Biochemist: The target is the ribosome maturation factor RimM from Bacilli: MTYYRVARIVNTFGIRGQLKLIADTDFPEERFASGKTLYILKDLNSQPLASVQVAKAAIHKGTWLISFVDYDNINQVEGFKGCWLAIDESEQEELEEDSYYHHQLLGLEVVTLEGKTLGKIKEILQLGSNDVFVVQRNIPKAKDALIPFIGDVVKTVDLEAGQVKVELMEGLIDDEA

The starting antibody Fv, numbered sequentially along each chain, is: VH: QVQLQESGPGLVKPSETLSLTCTVSGFSLKNSFLHWVRQAPGKGLEWLGVINYTGKTNYNTPFTSRLTISVDTSKNQFSLKLSSVTAADTAVYYCARAEGPAIDHWGQGTLVTVSS VL: EIVLTQSPDFQSVTPKEKVTITCRASQSVGNFLHWYQQKPDQSPKLLIKHATTLQSGIPSRFSGSGSGTDFTLTINSLEAEDAATYYCQQIDFEVDTFGQGTKLEIK

The two are predicted to dock like this:
Amino acid sequence: MTYYRVARIVNTFGIRGQLKLIADTDFPEERFASGKTLYILKDLNSQPLASVQVAKAAIHKGTWLISFVDYDNINQVEGFKGCWLAIDESEQEELEEDSYYHHQLLGLEVVTLEGKTLGKIKEILQLGSNDVFVVQRNIPKAKDALIPFIGDVVKTVDLEAGQVKVELMEGLIDDEA
Amino acid sequence: QVQLQESGPGLVKPSETLSLTCTVSGFSLKNSFLHWVRQAPGKGLEWLGVINYTGKTNYNTPFTSRLTISVDTSKNQFSLKLSSVTAADTAVYYCARAEGPAIDHWGQGTLVTVSS
Amino acid sequence: EIVLTQSPDFQSVTPKEKVTITCRASQSVGNFLHWYQQKPDQSPKLLIKHATTLQSGIPSRFSGSGSGTDFTLTINSLEAEDAATYYCQQIDFEVDTFGQGTKLEIK
């Protein structure tokens, strides 16, 4: 099982099992949300010391603090000082809701509403008003397709299926030219 | 059987120090948090602070300059001292125990009246 | 400081009715919210811990729900002995607070 660090436990806080963290993730509110499962590792190459569930996490006076379900006494958590908090591989791939991370979109297969496969997203251009998918066509020597990421064109982003469904405008890029 | 019993003077003069003792039995002090909570007559509950068996404390913010909670593990006692009292400190004072975040056992309470 | 606001402050209720008491936190407390019952001239008694977990020995007509900022204590079919004042409590990282209380009286 591969683990990905999300924080360093740097000290205890108070007497009721809270810990001070230095966050090591772009998504701390998601990674530390109540109910999330985290793993405590002495180092990233070792077996976890514990699997824990977040009870509460928040910034308190400029510092991330966390507590875990069933760990509510300093006696239970003193041994976690200096350890890493980590997520497993499946959680690393999960992102919340309406925000699409670039690496989630890269490599997705682009299909039309009629079911025609165009190719895979190889690059995303940020052009101010909207992003543009650069789609490497599945036809040898074809030019890349430029698909604007707007609601009139991109109808569905299905990360689980690995597909983006689009409605092509007539005469734009749907020629095999 | 978990037991908590408050004791101390029921009457304290203004500007003096309110001092209470809670005697406890029936549980491990190492696994427990000991709380003081008070209730003014006809009013709601007010958390004062918490202590563990090593003597480390957290106090409610308005009381940090006046409140001392301490523990004597050899006597199974913990205590409250609240300095510079006024009539506003008249209340029933409860000692209480928690093994987790929730207080699961309460003493019977003792009324302390601050009056000349 | 996290403020807990209970509603209503007072309710006169008929036995056998369903009673709902709410507690709203000024900021998220996760599931770190507990409910206590205090009968007249008695010490408080823990009813529900962690928003939803019924304390051992508490009748099943009591239940709790909610998370984050909005919490509810429900009494399904009120009994006469349930006439009491009810408090929610939250635990912040250092400081605990109680709601102002909800008093239930029997009609």
């Amino acid at each position: 099982m591969t683990y990905y660090r999300v924080a360093r436990i740097v000290n205890t806080f108070g007497i009721r099992g809270q810990l001070k963290l230095i966050a090591d993730t772009d998504f701390p509110e998601e990674r530390f949300a109540s109910g999330k499962t985290l793993y405590i590792l002495k180092d990233l190459n070792s077996q976890p010391l514990a699997s824990v569930q977040v009870a509460k996490a928040a910034i308190h006076k400029g510092t991330w603090l966390i507590s875990f379900v069933d760990y509510d006494n300093i006696n239970q958590v003193e041994g976690f000082k200096g350890c890493w908090l980590a997520i497993d591989e499946s959680e690393q791939e999960e992102l919340e809701e309406d925000s699409y991370y670039h690496h989630q979109l890269l490599g997705l297969e682009v299909v039309t509403l009629e079911g025609k496969t165009l190719g895979k997203i190889k690059e995303i251009l940020q052009l101010g008003s909207n992003d543009v998918f650069v789609v490497q066509r599945n036809i040898p020597k074809a030019k890349d397709a430029l698909i604007p990421f707007i609601g009139d064109v991109v109808k569905t982003v299905d990360l689980e299926a690995g597909q983006v469904k689009v409605e092509l405008m007539e005469g734009l890029i749907d020629d095999e030219a | 059987q978990v037991q908590l019993q408050e004791s101390g003077p029921g009457l304290v003069k203004p500007s003096e120090t309110l001092s209470l003792t809670c005697t406890v039995s029936g549980f491990s002090l190492k696994n427990s948090f000991l709380h003081w909570v008070r209730q003014a007559p006809g009013k709601g509950l007010e958390w004062l602070g918490v202590i563990n068996y090593t003597g480390k404390t957290n106090y409610n913010t308005p009381f940090t300059s006046r409140l001392t909670i301490s523990v004597d593990t050899s006597k199974n006692q913990f205590s409250l001292k609240l300095s510079s009292v006024t009539a506003a400190d008249t209340a029933v004072y409860y000692c209480a125990r928690a093994e987790g975040p929730a207080i699961d056992h309460w003493g019977q309470g003792t009324l302390v009246t601050v009056s000349s | 400081e996290i403020v807990l606001t209970q509603s209503p402050d007072f309710q006169s209720v008929t036995p056998k009715e369903k009673v709902t008491i709410t507690c709203r936190a000024s900021q998220s407390v996760g599931n770190f919210l507990h409910w206590y019952q205090q009968k007249p001239d008695q010490s408080p008694k823990l009813l529900i811990k962690h928003a939803t977990t019924l304390q051992s020995g508490i009748p099943s007509r009591f239940s709790g729900s909610g998370s984050g900022t909005d919490f509810t204590l429900t009494i399904n079919s009120l009994e006469a002995e349930d006439a009491a004042t009810y408090y929610c409590q939250q635990i912040d990282f250092e400081v605990d607070t109680f709601g102002q209380g909800t008093k239930l009286e029997i009609k």

Structural biologist: All structures and outcomes here come from a prediction model rather than measurement, and real binding may differ.

Biochemist: What do heavy-chain H35T and P101R do?

Structural biologist: H35 in CDR-H1 grazes target R16, while P101 in CDR-H3 rests against target D72. The pair is predicted to be beneficial and becomes the working design. T35 makes no steady contact, but R101 forms a salt bridge with D72 and a hydrogen bond to the R16 backbone. Charge pairing probably helps, though neither change is tested alone.

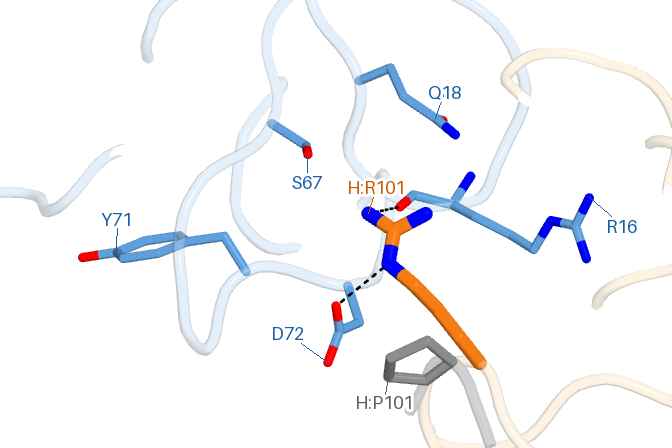
Heavy-chain P101R near target R16 and D72, with the old side chain gray, the new one orange and target residues blue. The close-ups each come from a single predicted structure, whose polar contacts are dashed; the text follows the consensus of the predictions, so the two can differ.

Biochemist: How about heavy-chain K30I with N58W?

Structural biologist: The K30 backbone in CDR-H1 hydrogen-bonds to target N75, and N58 in CDR-H2 brushes target G14 and I15. Predicted affinity is much lower, so both are dropped. No reliable pose emerges, but tryptophan may crowd that target loop.

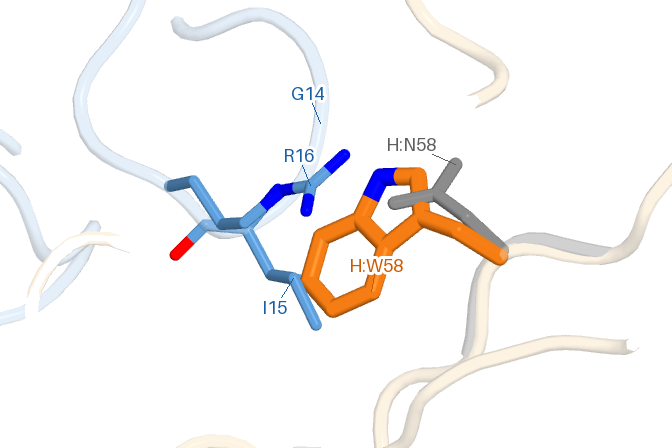
Heavy-chain N58W, overlaid on the earlier pose, beside target G14, I15 and R16.

Biochemist: And heavy-chain G100Y with light-chain D92E?

Structural biologist: G100 in CDR-H3 just reaches target D72, while D92 in CDR-L3 forms a salt bridge with target K56. By the model, this variant is far less likely to bind, and it is discarded. Its placement is uncertain. Glutamate preserves the charge, so added size at either position is the likelier problem.

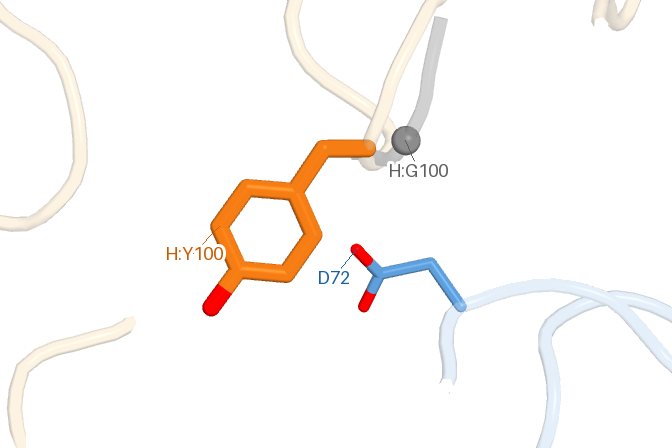
Heavy-chain G100Y, overlaid on the earlier pose, near target D72.

Biochemist: What happens with heavy-chain I51Y and light-chain F93H?

Structural biologist: I51 in CDR-H2 skims target I15, and F93 in CDR-L3 nestles among target F13, Q18, K56 and L65. The combination is predicted to be strongly deleterious and is left out. Without a dependable pose, I can only suggest that tyrosine disturbs its loop or histidine suits that partly hydrophobic patch poorly.

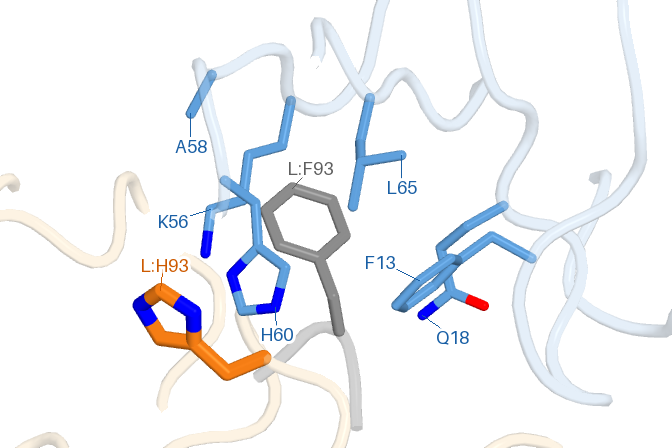
Light-chain F93H, overlaid on the earlier pose, among target F13, Q18, K56 and L65.

Biochemist: What about heavy-chain F33L and I51P?

Structural biologist: F33 in CDR-H1 lies against target I15, R16 and N73, whereas I51 hardly meets I15. This variant is far inferior by the score, so the working design stands. The model settles on no clear complex. Leucine may cover less surface, and proline may distort the backbone.

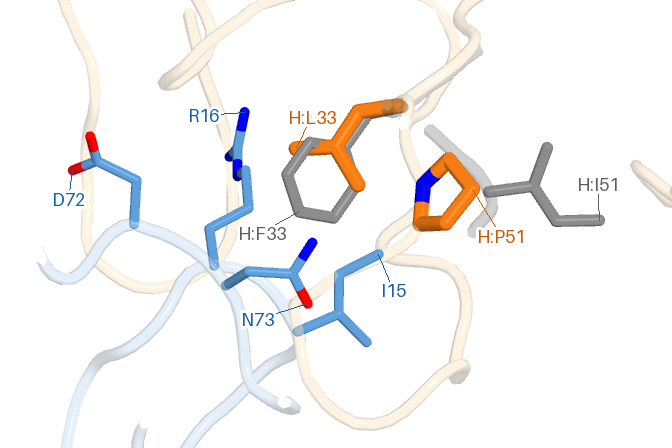
Heavy-chain F33L and I51P, overlaid on the earlier pose, near target I15, R16 and N73.

Biochemist: And light-chain F93E with E94I?

Structural biologist: Both original CDR-L3 residues touch target F13, and E94 also hydrogen-bonds to target H60 and pairs with target K61. Predicted affinity is far lower, and neither change stays. The geometry is unresolved, but placing a charge by hydrophobic residues while removing a salt bridge could be costly.

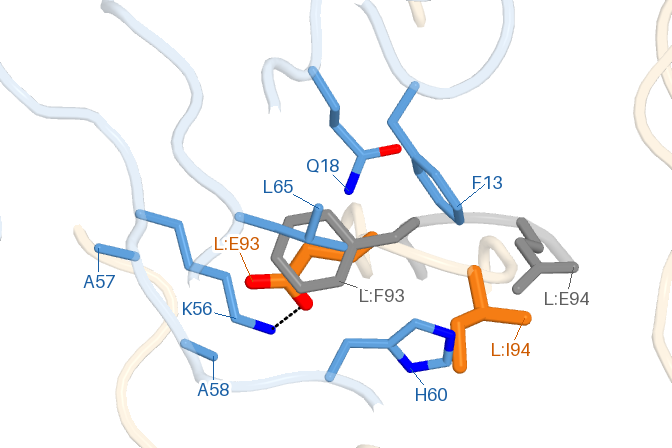
Light-chain F93E and E94I near target F13, Q18, H60 and L65.

Biochemist: What does heavy-chain G100Y do alone?

Structural biologist: The glycine has only marginal contact with target D72. Replacing it is predicted to be strongly deleterious, so it remains. No trustworthy pose results; perhaps the loop needs glycine's small size or flexibility. This change could account for the earlier paired result, leaving light-chain D92E unjudged.

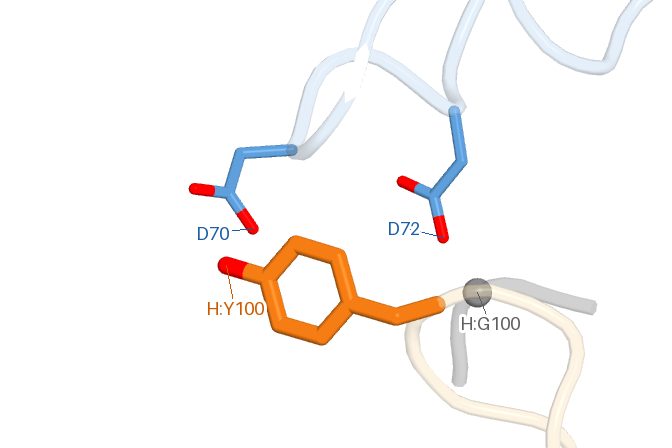
Heavy-chain G100Y beside target D70 and D72.

Biochemist: How do light-chain I91S and F93G fare?

Structural biologist: I91 in CDR-L3 grazes target R16 and K56, while F93 covers target F13, Q18, K56 and L65. Predicted affinity is higher, and both enter the working design. S91 still brushes R16, and the G93 backbone hydrogen-bonds to it. Light-chain S28 gains a backbone hydrogen bond to target K56, and light-chain D92 settles against that lysine. Light-chain E94 leaves target F13, H60 and K61 for the loop around target G14. Smaller residues may let CDR-L3 reseat, though the credit cannot be divided.

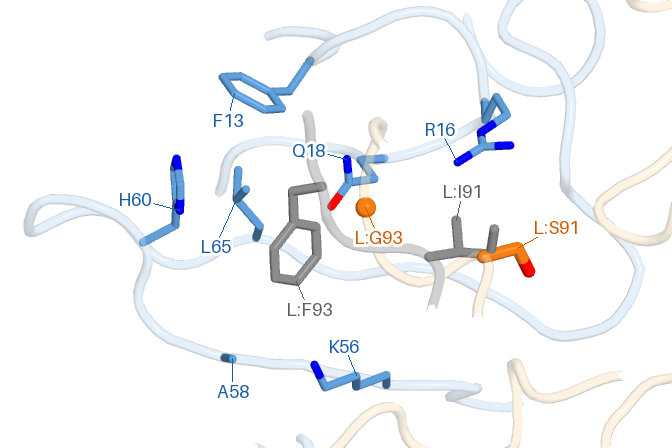
Light-chain I91S and F93G near target F13, R16, Q18 and K56.

Biochemist: What about heavy-chain N52R with light-chain E94D?

Structural biologist: N52 in CDR-H2 lightly touches target I15. E94 now lies against target G14 and R16, hydrogen-bonding to target Q18 and the I15 and R16 backbone. The model makes this variant much less likely to bind, and it is set aside. No convincing pose appears. Aspartate may be too short for those bonds, or arginine too bulky.

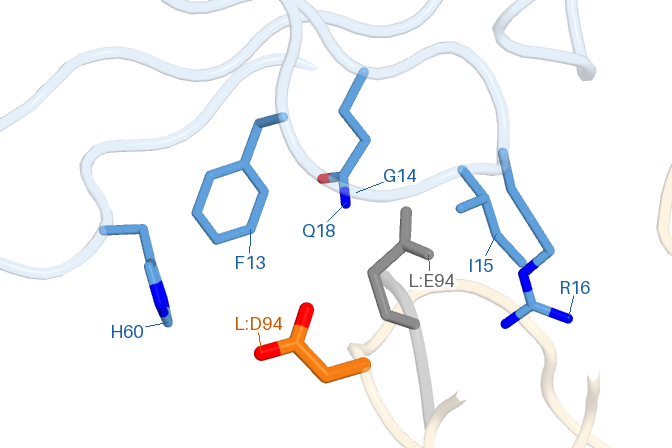
Light-chain E94D, overlaid on the earlier pose, near target G14, I15, R16 and Q18.

Biochemist: And heavy-chain Y53N with light-chain S91Q?

Structural biologist: Y53 in CDR-H2 skims target N75, and S91 skims target R16. The pair is far inferior by the score and is not kept. Q91 still grazes R16, while N53 hydrogen-bonds to target N73 and N75, and its neighbours gain polar contacts. However, heavy-chain K30 loses its bond to N75, heavy-chain K56 leaves target I15, and light-chain F32 leaves target S67. Those losses may outweigh the gains.

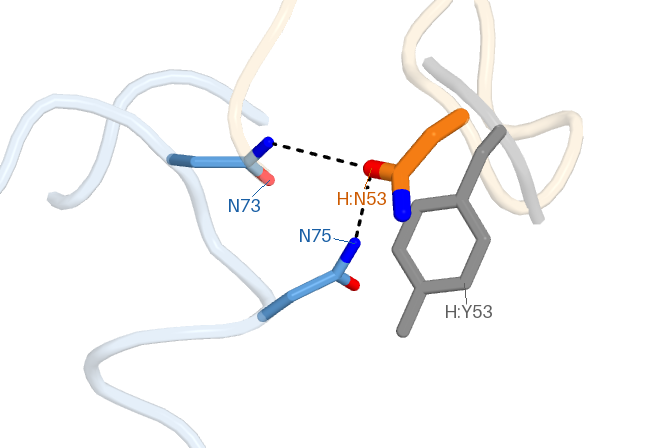
Heavy-chain Y53N near target N73 and N75, with the old binder overlaid on the new pose.

Biochemist: What does heavy-chain N31Y do?

Structural biologist: N31 in CDR-H1 sits at the fringe of target N73 and N75. Predicted affinity is lower, so asparagine stays. Tyrosine touches the same residues just as lightly, and the contacts do not explain the decline.

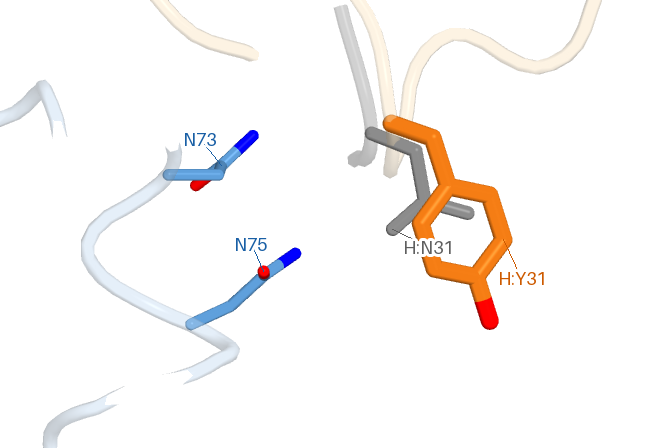
Heavy-chain N31Y beside target N73 and N75.

Biochemist: How about heavy-chain F33Y with light-chain E94D?

Structural biologist: F33 rests on target I15, R16 and N73, and E94 hydrogen-bonds along the target loop carrying R16. Together the changes are predicted to be strongly deleterious and are rejected. The pose is undetermined. The added hydroxyl may fit poorly, but E94D appears in another poor variant and could be responsible.

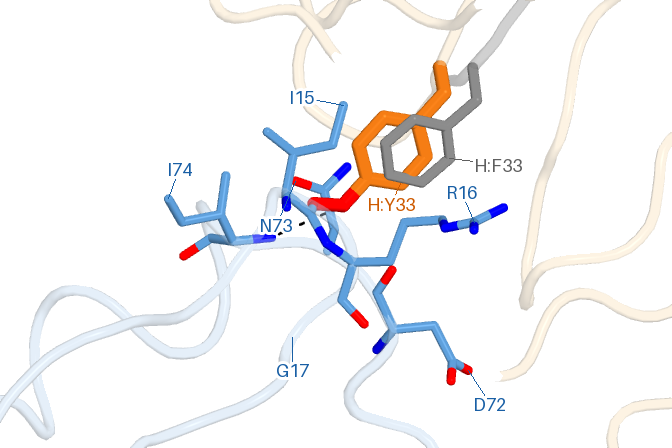
Heavy-chain F33Y near target I15, R16 and N73.

Biochemist: And heavy-chain R101D?

Structural biologist: R101 pairs with target D72 and bonds to the target R16 backbone, despite that arginine's nearby positive charge. Predicted affinity is much lower, so R101 is retained. There is no reliable pose, but aspartate would forfeit the salt bridge and probably repel D72.

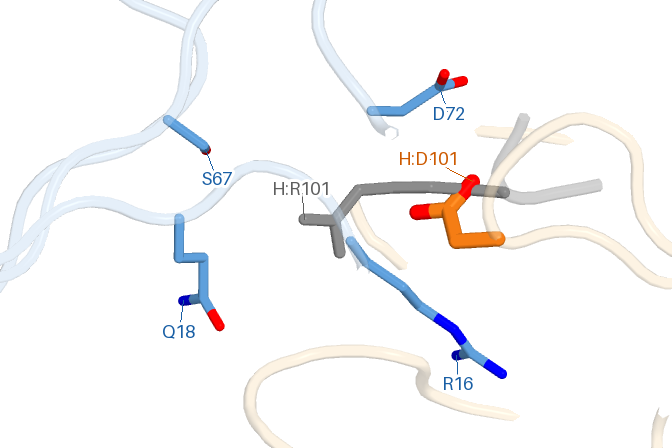
Heavy-chain R101D near target R16 and D72.

Biochemist: What happens with light-chain F32L?

Structural biologist: F32 in CDR-L1 leans on target A55 and S67. By the model, the variant is far less likely to bind, and phenylalanine stays. The complex is poorly defined; a flat ring may cover this strand surface better than a branched chain.

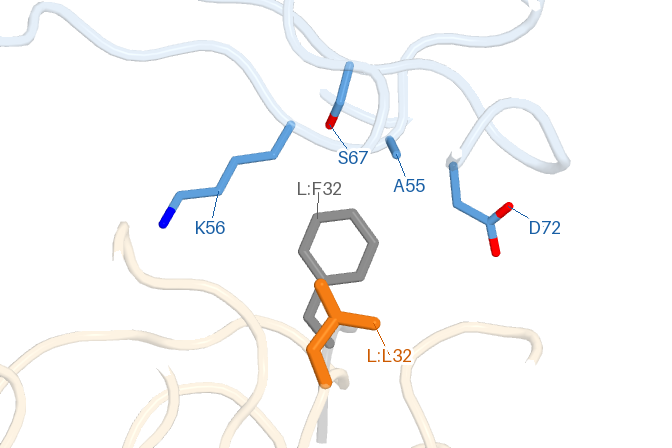
Light-chain F32L beside target A55 and S67.

Biochemist: And light-chain V29Y?

Structural biologist: V29 in CDR-L1 scarcely reaches target K56. The variant is much inferior by the score and is dropped. Tyrosine finds no steady target contact, and the pose shifts. Heavy-chain V50 and N52 gain contacts, while heavy-chain K30, K56 and R101 each lose some. The larger ring may reshape its loop and tilt the antibody.

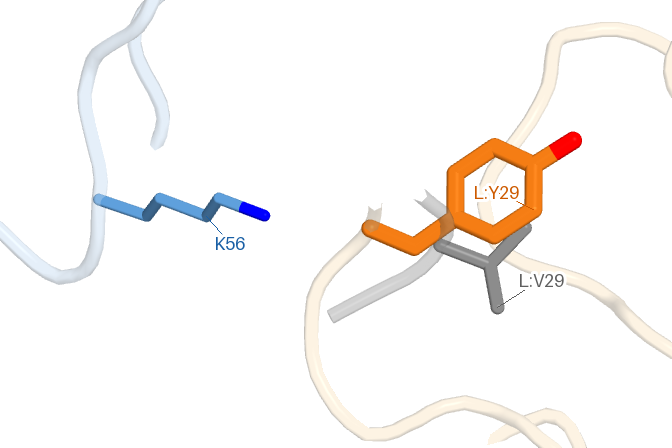
Light-chain V29Y near target K56, with the old binder overlaid on the new pose.

Biochemist: What about light-chain G93L?

Structural biologist: G93 hydrogen-bonds through its backbone to target R16. The change is predicted to be beneficial and joins the working design. Leucine keeps that bond and adds packing against target H60. Light-chain E94 returns to target F13 but gives up its bonds to the target's I15 and R16 backbone. The extra packing probably outweighs that loss.

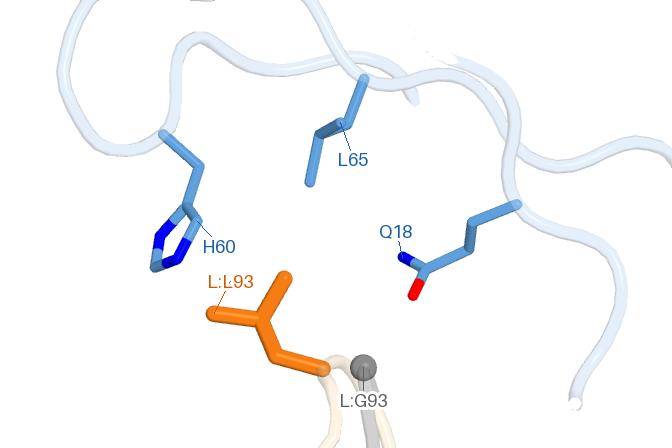
Light-chain G93L near target Q18, H60 and L65.

Biochemist: Which design is best overall?

Structural biologist: It carries heavy-chain H35T and P101R with light-chain I91S and F93L, has a confidently modelled interface, and is far superior to the start by the score: VH: QVQLQESGPGLVKPSETLSLTCTVSGFSLKNSFLTWVRQAPGKGLEWLGVINYTGKTNYNTPFTSRLTISVDTSKNQFSLKLSSVTAADTAVYYCARAEGRAIDHWGQGTLVTVSS VL: EIVLTQSPDFQSVTPKEKVTITCRASQSVGNFLHWYQQKPDQSPKLLIKHATTLQSGIPSRFSGSGSGTDFTLTINSLEAEDAATYYCQQSDLEVDTFGQGTKLEIK

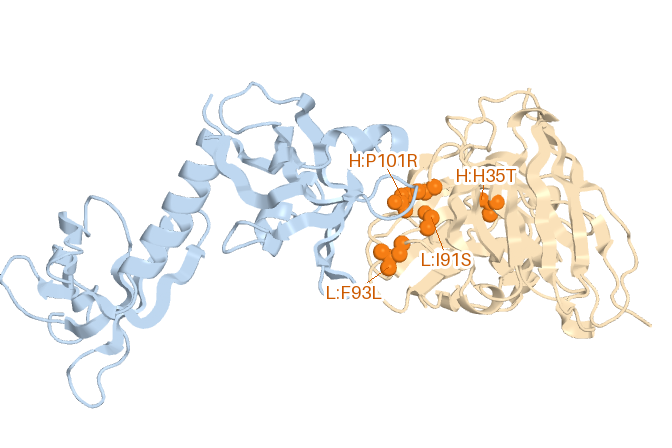
The whole final complex, with the target pale blue, the binder pale orange and side chains that differ from the start as orange spheres.

Biochemist: What does this target want from a binder?

Structural biologist: The predictions favor complementary charges: heavy-chain R101 facing target D72, and acidic light-chain D92 and D96 facing target K56 and R16, respectively. They favor phenylalanine at light-chain 32, over target A55 and S67, and probably at heavy-chain 33, which meets target I15 alongside heavy-chain V50 and K56. Backbone hydrogen bonds from heavy-chain K30 and light-chain S28 complete the site. In light-chain CDR-L3, the preferred combination is a small S91, a hydrophobic L93 against target H60 and a full-length glutamate at 94, though positions 91 and 94 change only in pairs.

The predictions argue against an acid at heavy-chain 101, leucine at light-chain 32, and tyrosine at heavy-chain 31, heavy-chain 100 or light-chain 29. A residue that hardly touches this target does not necessarily have room to grow.